User: The target is a pyridoxamine 5'-phosphate oxidase N-terminal domain-containing protein from candidate division MSBL1.

Target sequence: MEGERIKEILRESFFAYFCSVDDQDQPHITPMFFVFDDETCTMYFVTRHDTKKVDNIRKRPYVSITVDFRDPSNPLNNEGVMLQGKVDVMLPAQTWEAGKNEMEFMYKLFQEKYPKIVLEQIDAFLSPEILIKITPEKITHWKGSNFSTIYPGR

Starting minibinder: MEYTEKDKKFYKENKELKKEVRELKKKYPNPPELFKEILKLLENYPNPHITFGVEIFLEVVTKK

Folding the sequences together gives this model.
């Protein structure tokens, strides 16, 4: 099932490429660690508040995010997803009261998926400066040259 | 998005916490000991969602 494969890709992949647009309409792409909640179809990121990506999305909240697997021995096995939608940017004072259960889930997923990153950057996870959250409006899946699109929430 | 006075206070207190956590990482570089020491440190920082996060991290690393 395409939806099940999309969830598997998002659970197993370590890096997402996060694309935002600046106030001069120029793209900005960075690799980011992420977690994905397949129950709510929601992707989460933690980052510093004083970064270009945060400045971009505060003004232009629509983003594109790509996660992929590459097989150098056979590129016809290359596979991935692109997620598109509007992000919510949350500050720590705004996050706790409205989202305790969501924060617990996010913390658990990050520690399980990236134990060394959580350890290395514990001060960011103790008190995340910015939590970025997206429930994608559109997901495109590809394998080799074959593409398909779903619109989550249905 | 505009930062509130509560957000500004939070970032100032967060800087001090981060400094102390960095010193603990030098002394206790690995879990679960690091997370236990951070929880002791957090007794001096009344911020229950931060404590909650570290308790979750400790729970995950101590599962069989």
């Amino acid at each position: 099932m395409e939806g099940e494969r999309i969830k598997e890709i998002l659970r197993e992949s370590f890096f997402a490429y996060f694309c935002s647009v600046d106030d001069q309409d120029q793209p900005h792409i960075t690799p980011m660690f992420f977690v994905f909640d397949d129950e709510t179809c929601t992707m989460y990121f933690v980052t510093r508040h004083d970064t270009k990506k945060v400045d971009n999305i505060r003004k232009r909240p629509y983003v594109s995010i790509t996660v992929d697997f590459r097989d150098p021995s056979n590129p016809l096995n290359n596979e991935g997803v692109m997620l598109q939608g509007k992000v919510d940017v949350m500050l720590p004072a705004q996050t706790w009261e409205a989202g305790k259960n969501e924060m617990e889930f996010m913390y658990k997923l990050f520690q399980e998926k990236y134990p060394k990153i959580v350890l290395e950057q514990i001060d960011a996870f103790l008190s995340p400066e910015i939590l970025i959250k997206i429930t994608p409006e559109k997901i495109t899946h590809w394998k080799g040259s074959n593409f398909s699109t779903i619109y989550p929430g249905r | 998005m505009e930062y509130t006075e509560k957000d500004k206070k939070f970032y100032k207190e967060n800087k001090e916490l981060k400094k102390e956590v960095r010193e603990l990482k030098k002394k206790y570089p690995n879990p679960p000991e690091l997370f236990k020491e951070i929880l002791k440190l957090l007794e001096n920082y009344p911020n229950p969602h931060i404590t909650f996060g570290v308790e979750i991290f400790l729970e995950v690393v101590t599962k069989k």

Model: All structures and binding outcomes here are computed predictions, untested by experiment.

User: The first step makes binder mutations Ile50→Leu and Phe57→Asn in helix 3. Ile50 touches target Leu126 and Ser127; Phe57 meets target Tyr107, Gln111, Val118, Ile122 and Phe125. Is the target predicted to be bound more firmly?

Model: No, less firmly in the prediction, and no reliable pose emerges. Small, polar asparagine probably suits that largely hydrophobic patch poorly, though either mutation could be responsible.

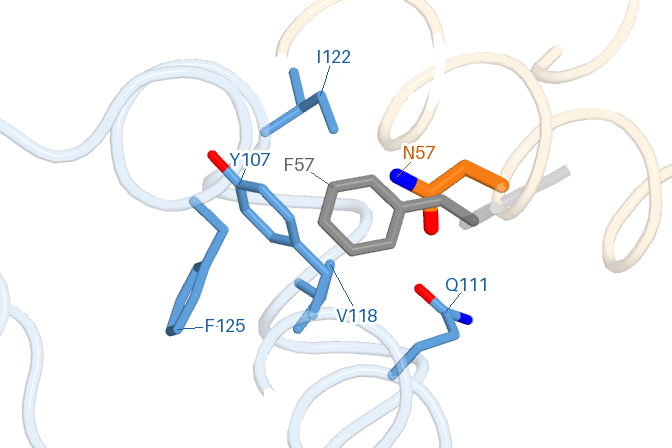
Phe57→Asn near target Tyr107, Ile122 and Phe125, with the old side chain gray, the new orange and target residues blue. Dashes in these pictures mark polar contacts in a single prediction; the discussion ignores those that don't recur across predictions.

User: Consider Asp7→Glu in helix 1, against target Leu91. Does it raise, lower or preserve predicted binding?

Model: It roughly preserves it, so the baseline stays. Glutamate keeps the charge and the contact, which may explain the tolerance.

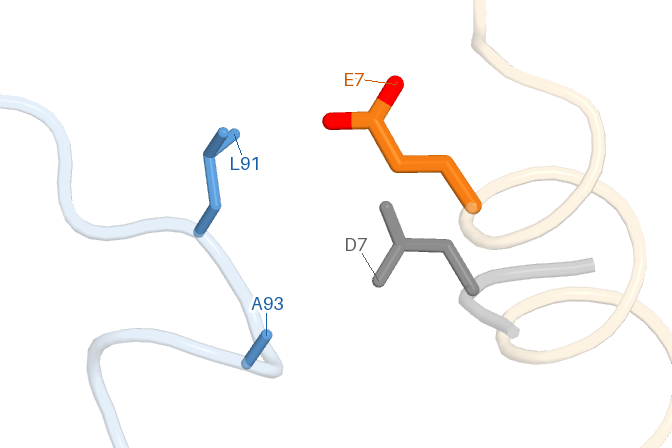
Asp7→Glu beside target Leu91 and Ala93.

User: In helix 1, Arg22 forms a salt bridge with target Asp123, while Lys25 hydrogen-bonds to target Glu120's backbone. Might Arg22→Glu with Lys25→Trp be expected to bind more poorly?

Model: Yes, poorer binding is expected. The pose is uncertain, but losing two positive charges and adding a negative one plausibly clashes with this acidic stretch.

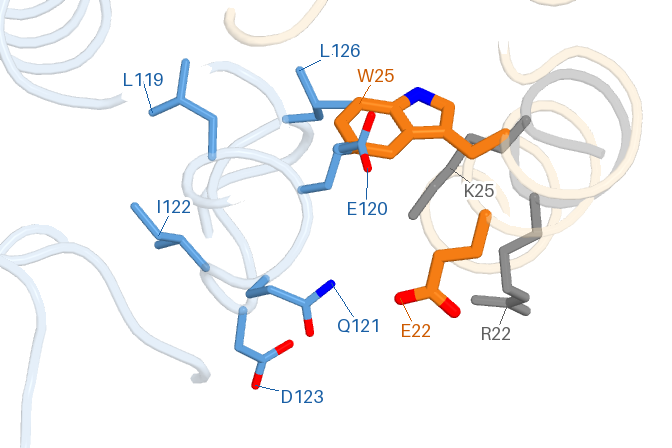
Arg22→Glu and Lys25→Trp near target Glu120 and Asp123.

User: Is Met1→Glu with Lys25→Arg predicted to be better? Met1 touches target Arg58, Val89 and Leu91; Lys25 touches target Glu120 and Ile122.

Model: No, predicted comparable, so neither is kept. Arginine may preserve a useful charge, but the new contacts cannot be assigned confidently.

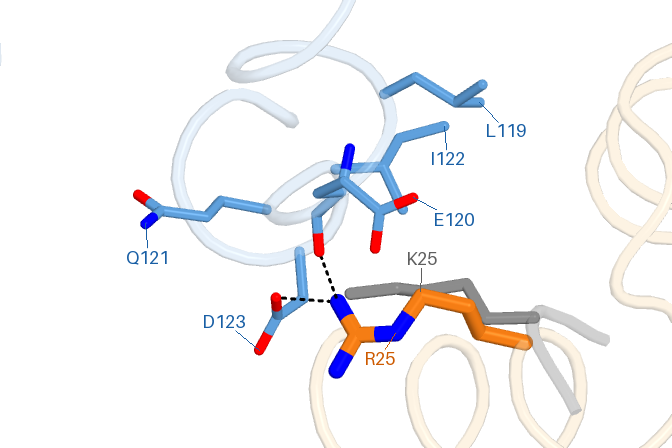
Lys25→Arg near target Glu120 and Ile122.

User: Asn14, in helix 1, hydrogen-bonds to target Ser127; terminal Lys64 has no steady partner. Do Asn14→Ile and Lys64→Gln make the modelled binder stickier?

Model: Yes, stickier by prediction, and both enter the baseline. Ile14 rests against target Ser127, Gln64 stays free, and binder Phe35 gains target Leu119. Other contacts disappear, leaving no clear explanation.

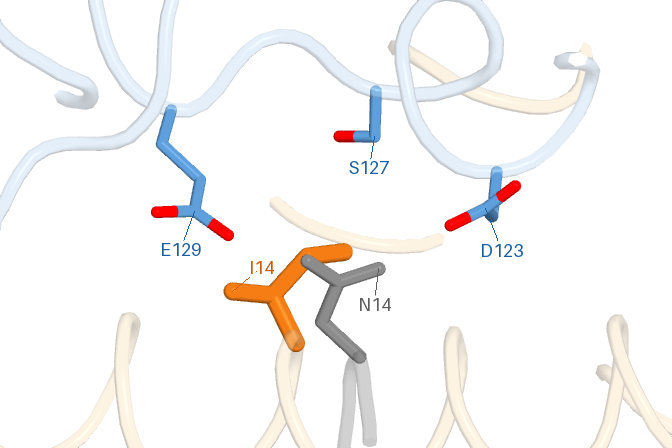
Asn14→Ile beside target Ser127 and Glu129.

User: Is Tyr3→Asn with Lys18→Tyr predicted stronger than this baseline? Loop residue Tyr3 hydrogen-bonds to target His49 and Arg58. Lys18, in helix 1, bonds to the target backbone at Asp123 and Ser127 and pairs with Glu129.

Model: No, predicted far weaker, with no dependable pose. Disrupting two polar anchors at once is a likely cause.

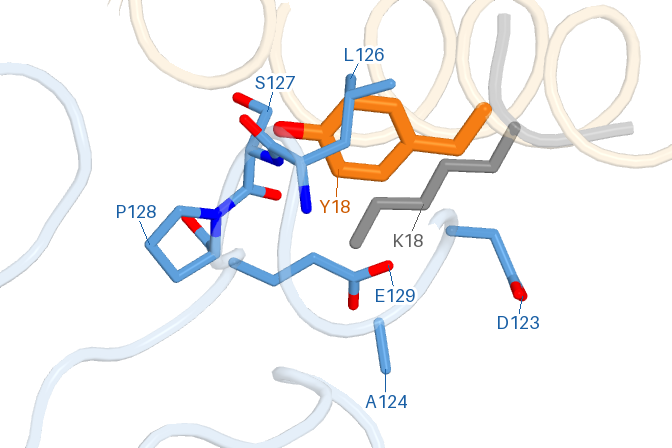
Lys18→Tyr, overlaid on the earlier pose, near target Asp123, Ser127 and Glu129.

User: I'm curious whether Lys18→Met with Ile50→Gln is predicted to hold the target more firmly. Lys18 has those same partners, while Ile50 now only grazes target Ser127.

Model: No, much less firmly in the prediction, and placement is uncertain. Methionine resembles lysine in length but lacks its charged, hydrogen-bonding tip, which may matter; Gln50 could also contribute.

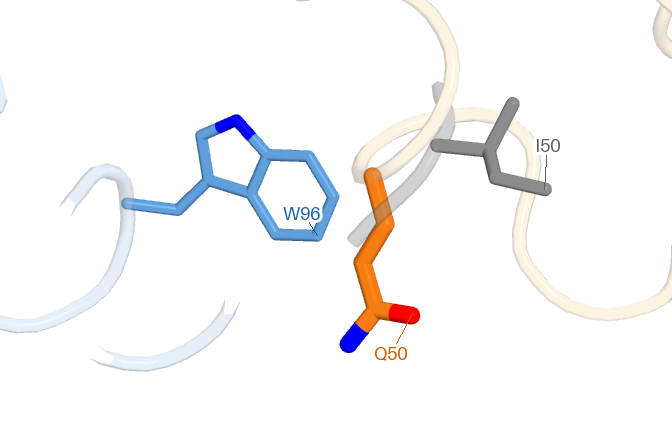
Ile50→Gln, overlaid on the earlier pose, near target Trp96.

User: Consider Tyr11→Phe and Leu17→Phe in helix 1. Tyr11 touches target His49 and Pro92 and bonds to Glu129's backbone; Leu17 brushes target Leu126. Does predicted binding rise, fall or hold?

Model: It rises, and both are kept. Phe11 contacts target His49, Leu91 and Glu129, while binder Phe17 and Leu58 settle against target Leu126. Added nonpolar packing may outweigh the lost hydrogen bond.

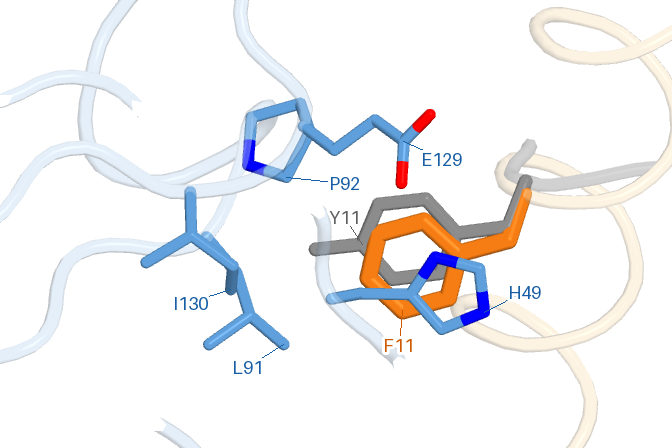
Tyr11→Phe among target His49, Leu91 and Glu129.

User: Might Lys18→Met with Val54→Ile be expected to bind more poorly? Lys18 still engages target Asp123, Ser127 and Glu129; Val54, in helix 3, touches target Leu126.

Model: Yes, far poorer binding is expected, without a trustworthy pose. Suspicion again falls on losing lysine, although bulkier isoleucine might crowd target Leu126.

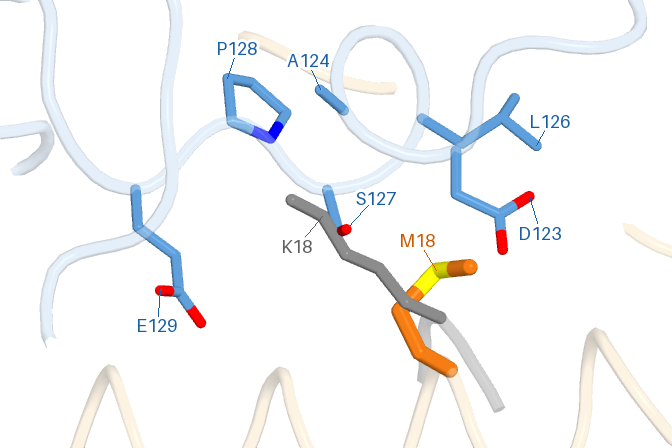
Lys18→Met near target Asp123, Ser127 and Glu129.

User: Is Phe11→Ile alone predicted to be better? The ring lies against target His49, Leu91 and Glu129.

Model: No, predicted worse. Ile11 touches target His49 and Pro92 but misses the other two, and binder Lys18 loses its bonds to the target backbone. A flat ring apparently fits better than a branched chain.

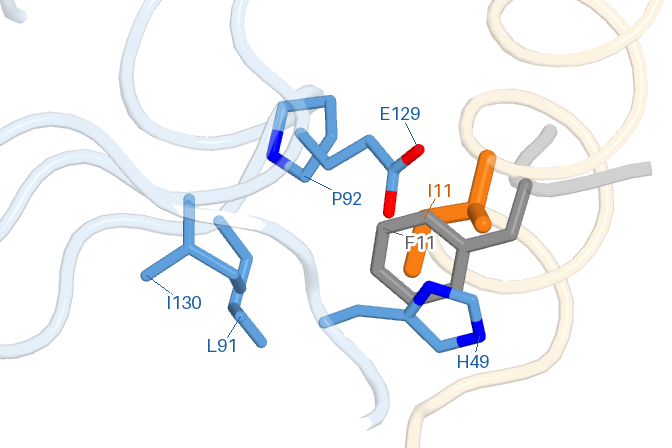
Phe11→Ile near target His49, Pro92 and Glu129.

User: Do Phe10→Tyr and Phe11→Tyr make the modelled binder stickier? Phe10 touches target Pro92, and Phe11 has the same three partners.

Model: No, it is predicted less sticky. Tyr10 meets target Ala93, and Tyr11 regains the bond to target Glu129, but binder Leu58 leaves target Leu126. The added hydroxyls seem not to repay losses elsewhere.

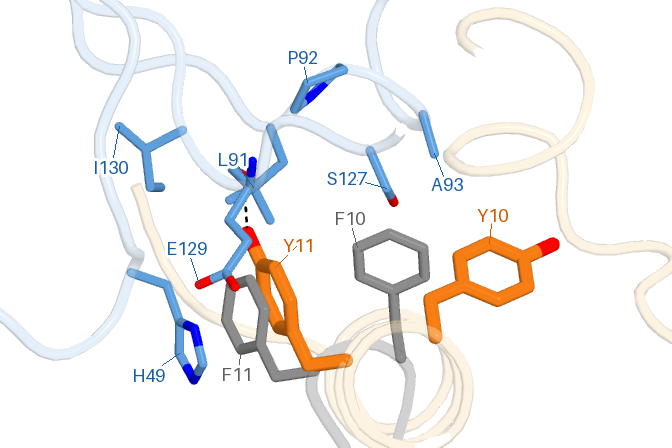
Phe10→Tyr and Phe11→Tyr near target His49, Ala93 and Glu129.

User: Lys6, in helix 1, has no lasting target contact. Is the Lys6→Glu variant predicted to be stronger than the baseline?

Model: Yes, predicted stronger, and it is carried forward. Glu6 also lacks a steady partner, though binder Val54 gains a backbone-to-backbone hydrogen bond with target Leu126. Local contacts don't explain this; the charge reversal may act indirectly.

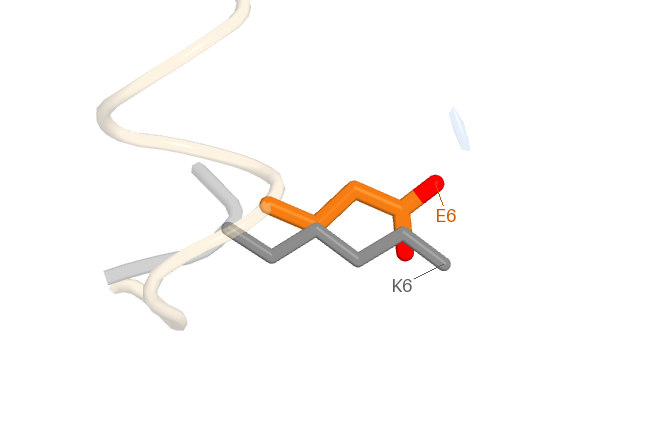
Lys6→Glu, with no target residue close enough to draw.

User: Ile14 touches target Ser127 and Glu129, and Val54 contacts target Leu126. I wonder whether Ile14→Asn with Val54→Ser is expected to grip more firmly.

Model: Yes, more firmly as modelled, and both join the baseline. Asn14 hydrogen-bonds to target Ser127 and Glu129, while Ser54 adds a bond to target Leu126's backbone. These may outweigh binder Lys18's lost salt bridge. Since an earlier step improved while removing Asn14, asparagine cannot simply take the credit.

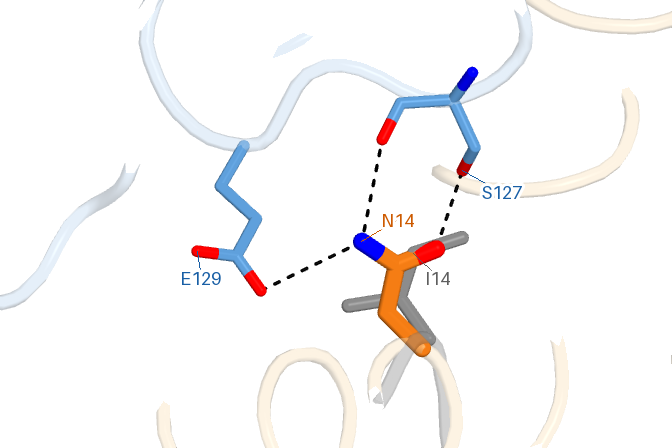
Ile14→Asn beside target Ser127 and Glu129.

User: Consider Phe17→Lys with Lys18→Gln. Phe17 covers target Leu126 and Ser127; Lys18 contacts target Asp123 and Ser127. Does this raise, lower or preserve predicted binding?

Model: It sharply lowers predicted binding. Both new residues reach only target Ser127, suggesting that the ring's hydrophobic cover, the charge beside target Asp123, or both matter.

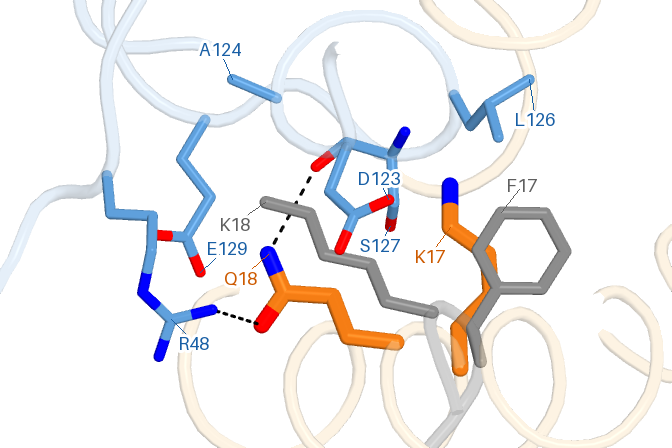
Phe17→Lys and Lys18→Gln near target Asp123, Leu126 and Ser127.

User: Might Phe10→Lys with Val21→Asp be expected to bind more poorly? Phe10 now touches target Leu91, Pro92 and Glu129; Val21, along the same helix, touches target Asp123 and Leu126.

Model: Yes, much poorer binding is expected, and the pose is unresolved. Both put charges into packing positions, which is probably costly, and Asp21 could repel target Asp123.

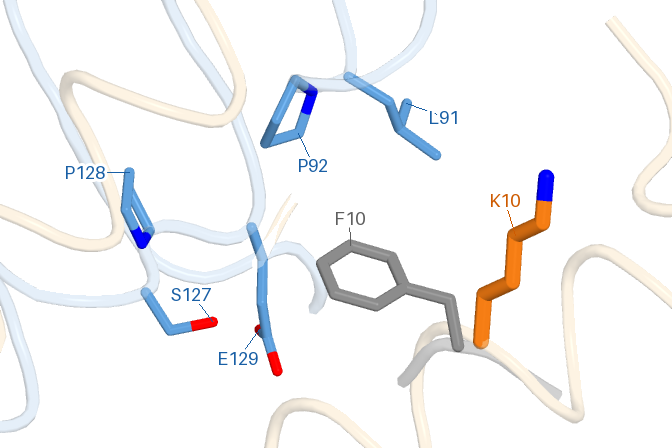
Phe10→Lys, overlaid on the earlier pose, near target Leu91, Pro92 and Glu129.

User: Is Pro48→Lys with Gln64→Asp predicted to be better? Pro48, in helix 3, has no stable target contact; Gln64 skims target Gln111.

Model: No, predicted far worse. Lys48 reaches target Trp96 and Asp64 pairs with target Lys116, but the binder shifts, and its Lys18 and Val21 lose target Asp123. The new contacts may come at the expense of the overall fit.

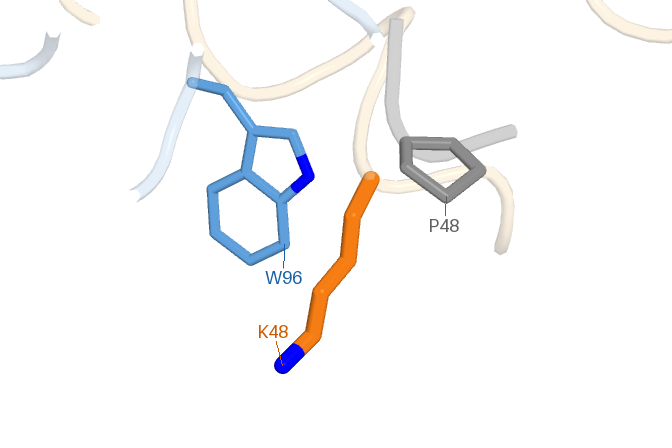
Pro48→Lys beside target Trp96.

User: Are Glu2→Met and Phe17→Lys predicted to make it stickier? Loop residue Glu2 grazes target Arg58, and Phe17 covers target Leu126 and Ser127.

Model: No, it is predicted far less sticky. Met2 remains peripheral, while Lys17 hydrogen-bonds to target Ser127 but misses Leu126. Losing the ring again looks the likelier cause.

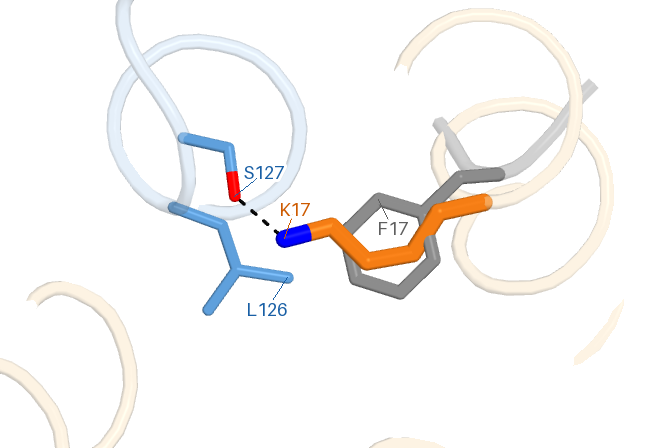
Phe17→Lys beside target Leu126 and Ser127.

User: Is Asn14→Leu with Phe17→Tyr predicted to be stronger than the baseline? Asn14 hydrogen-bonds to target Ser127 and Glu129; Phe17 has the same partners as before.

Model: No, predicted far weaker. Leu14 touches both target residues without hydrogen bonds, and Tyr17 loses target Leu126. Because nonpolar Ile14 is tolerated earlier, the lost ring contact may matter more, though the mutations are not separated.

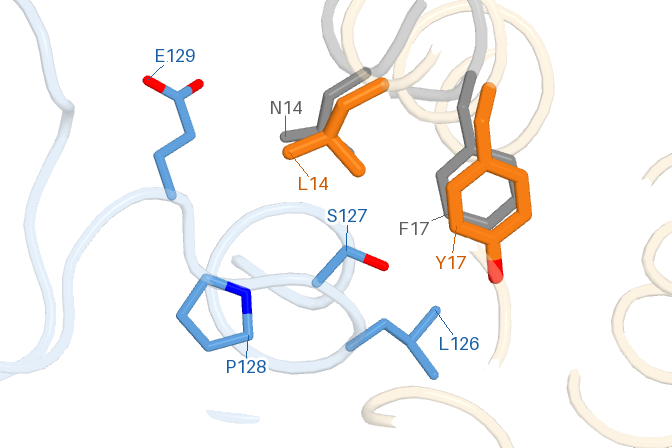
Asn14→Leu and Phe17→Tyr near target Leu126, Ser127 and Glu129.

User: Which design is best overall?

Model: The baseline carrying Lys6→Glu, Tyr11→Phe, Leu17→Phe, Val54→Ser and Lys64→Gln, with Asn14 restored. It is predicted to bind far better than the start, through a confidently modelled interface.

Final sequence: MEYTEEDKKFFKENKEFKKEVRELKKKYPNPPELFKEILKLLENYPNPHITFGSEIFLEVVTKQ

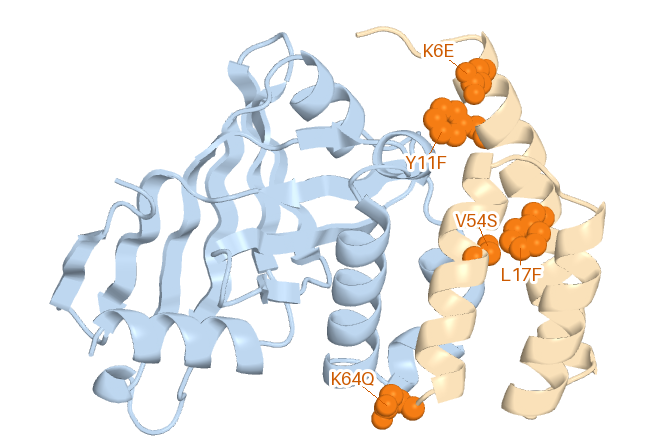
The final complex, with the target pale blue, the binder pale orange and side chains differing from the start as orange spheres.

User: What does this target want from a binder?

Model: The predictions favor hydrophobic packing edged by polar contacts, though most evidence comes from paired mutations. On binder helix 1, they favor phenylalanines at 10 and 11 near target Leu91, and Phe17 and Val21 over target Leu126. On helix 3, Phe57 fills the patch around target Tyr107 and Phe125, while Phe52, Ile56 and Val60, never varied, provide further nonpolar contact.

Binder Asn14, Lys18 and Ser54 supply hydrogen bonds along target Leu126 to Glu129. Positive side chains at binder positions 18, 22 and 25 appear to suit target Glu120 and Asp123, and glutamate is favored over lysine at 6.

The predictions argue against replacing binder Lys18, putting isoleucine at 11, adding hydroxyls to helix 1's phenylalanines, placing charged or polar residues at 10, 17, 21 or 57, and gaining peripheral contacts that displace the central ones.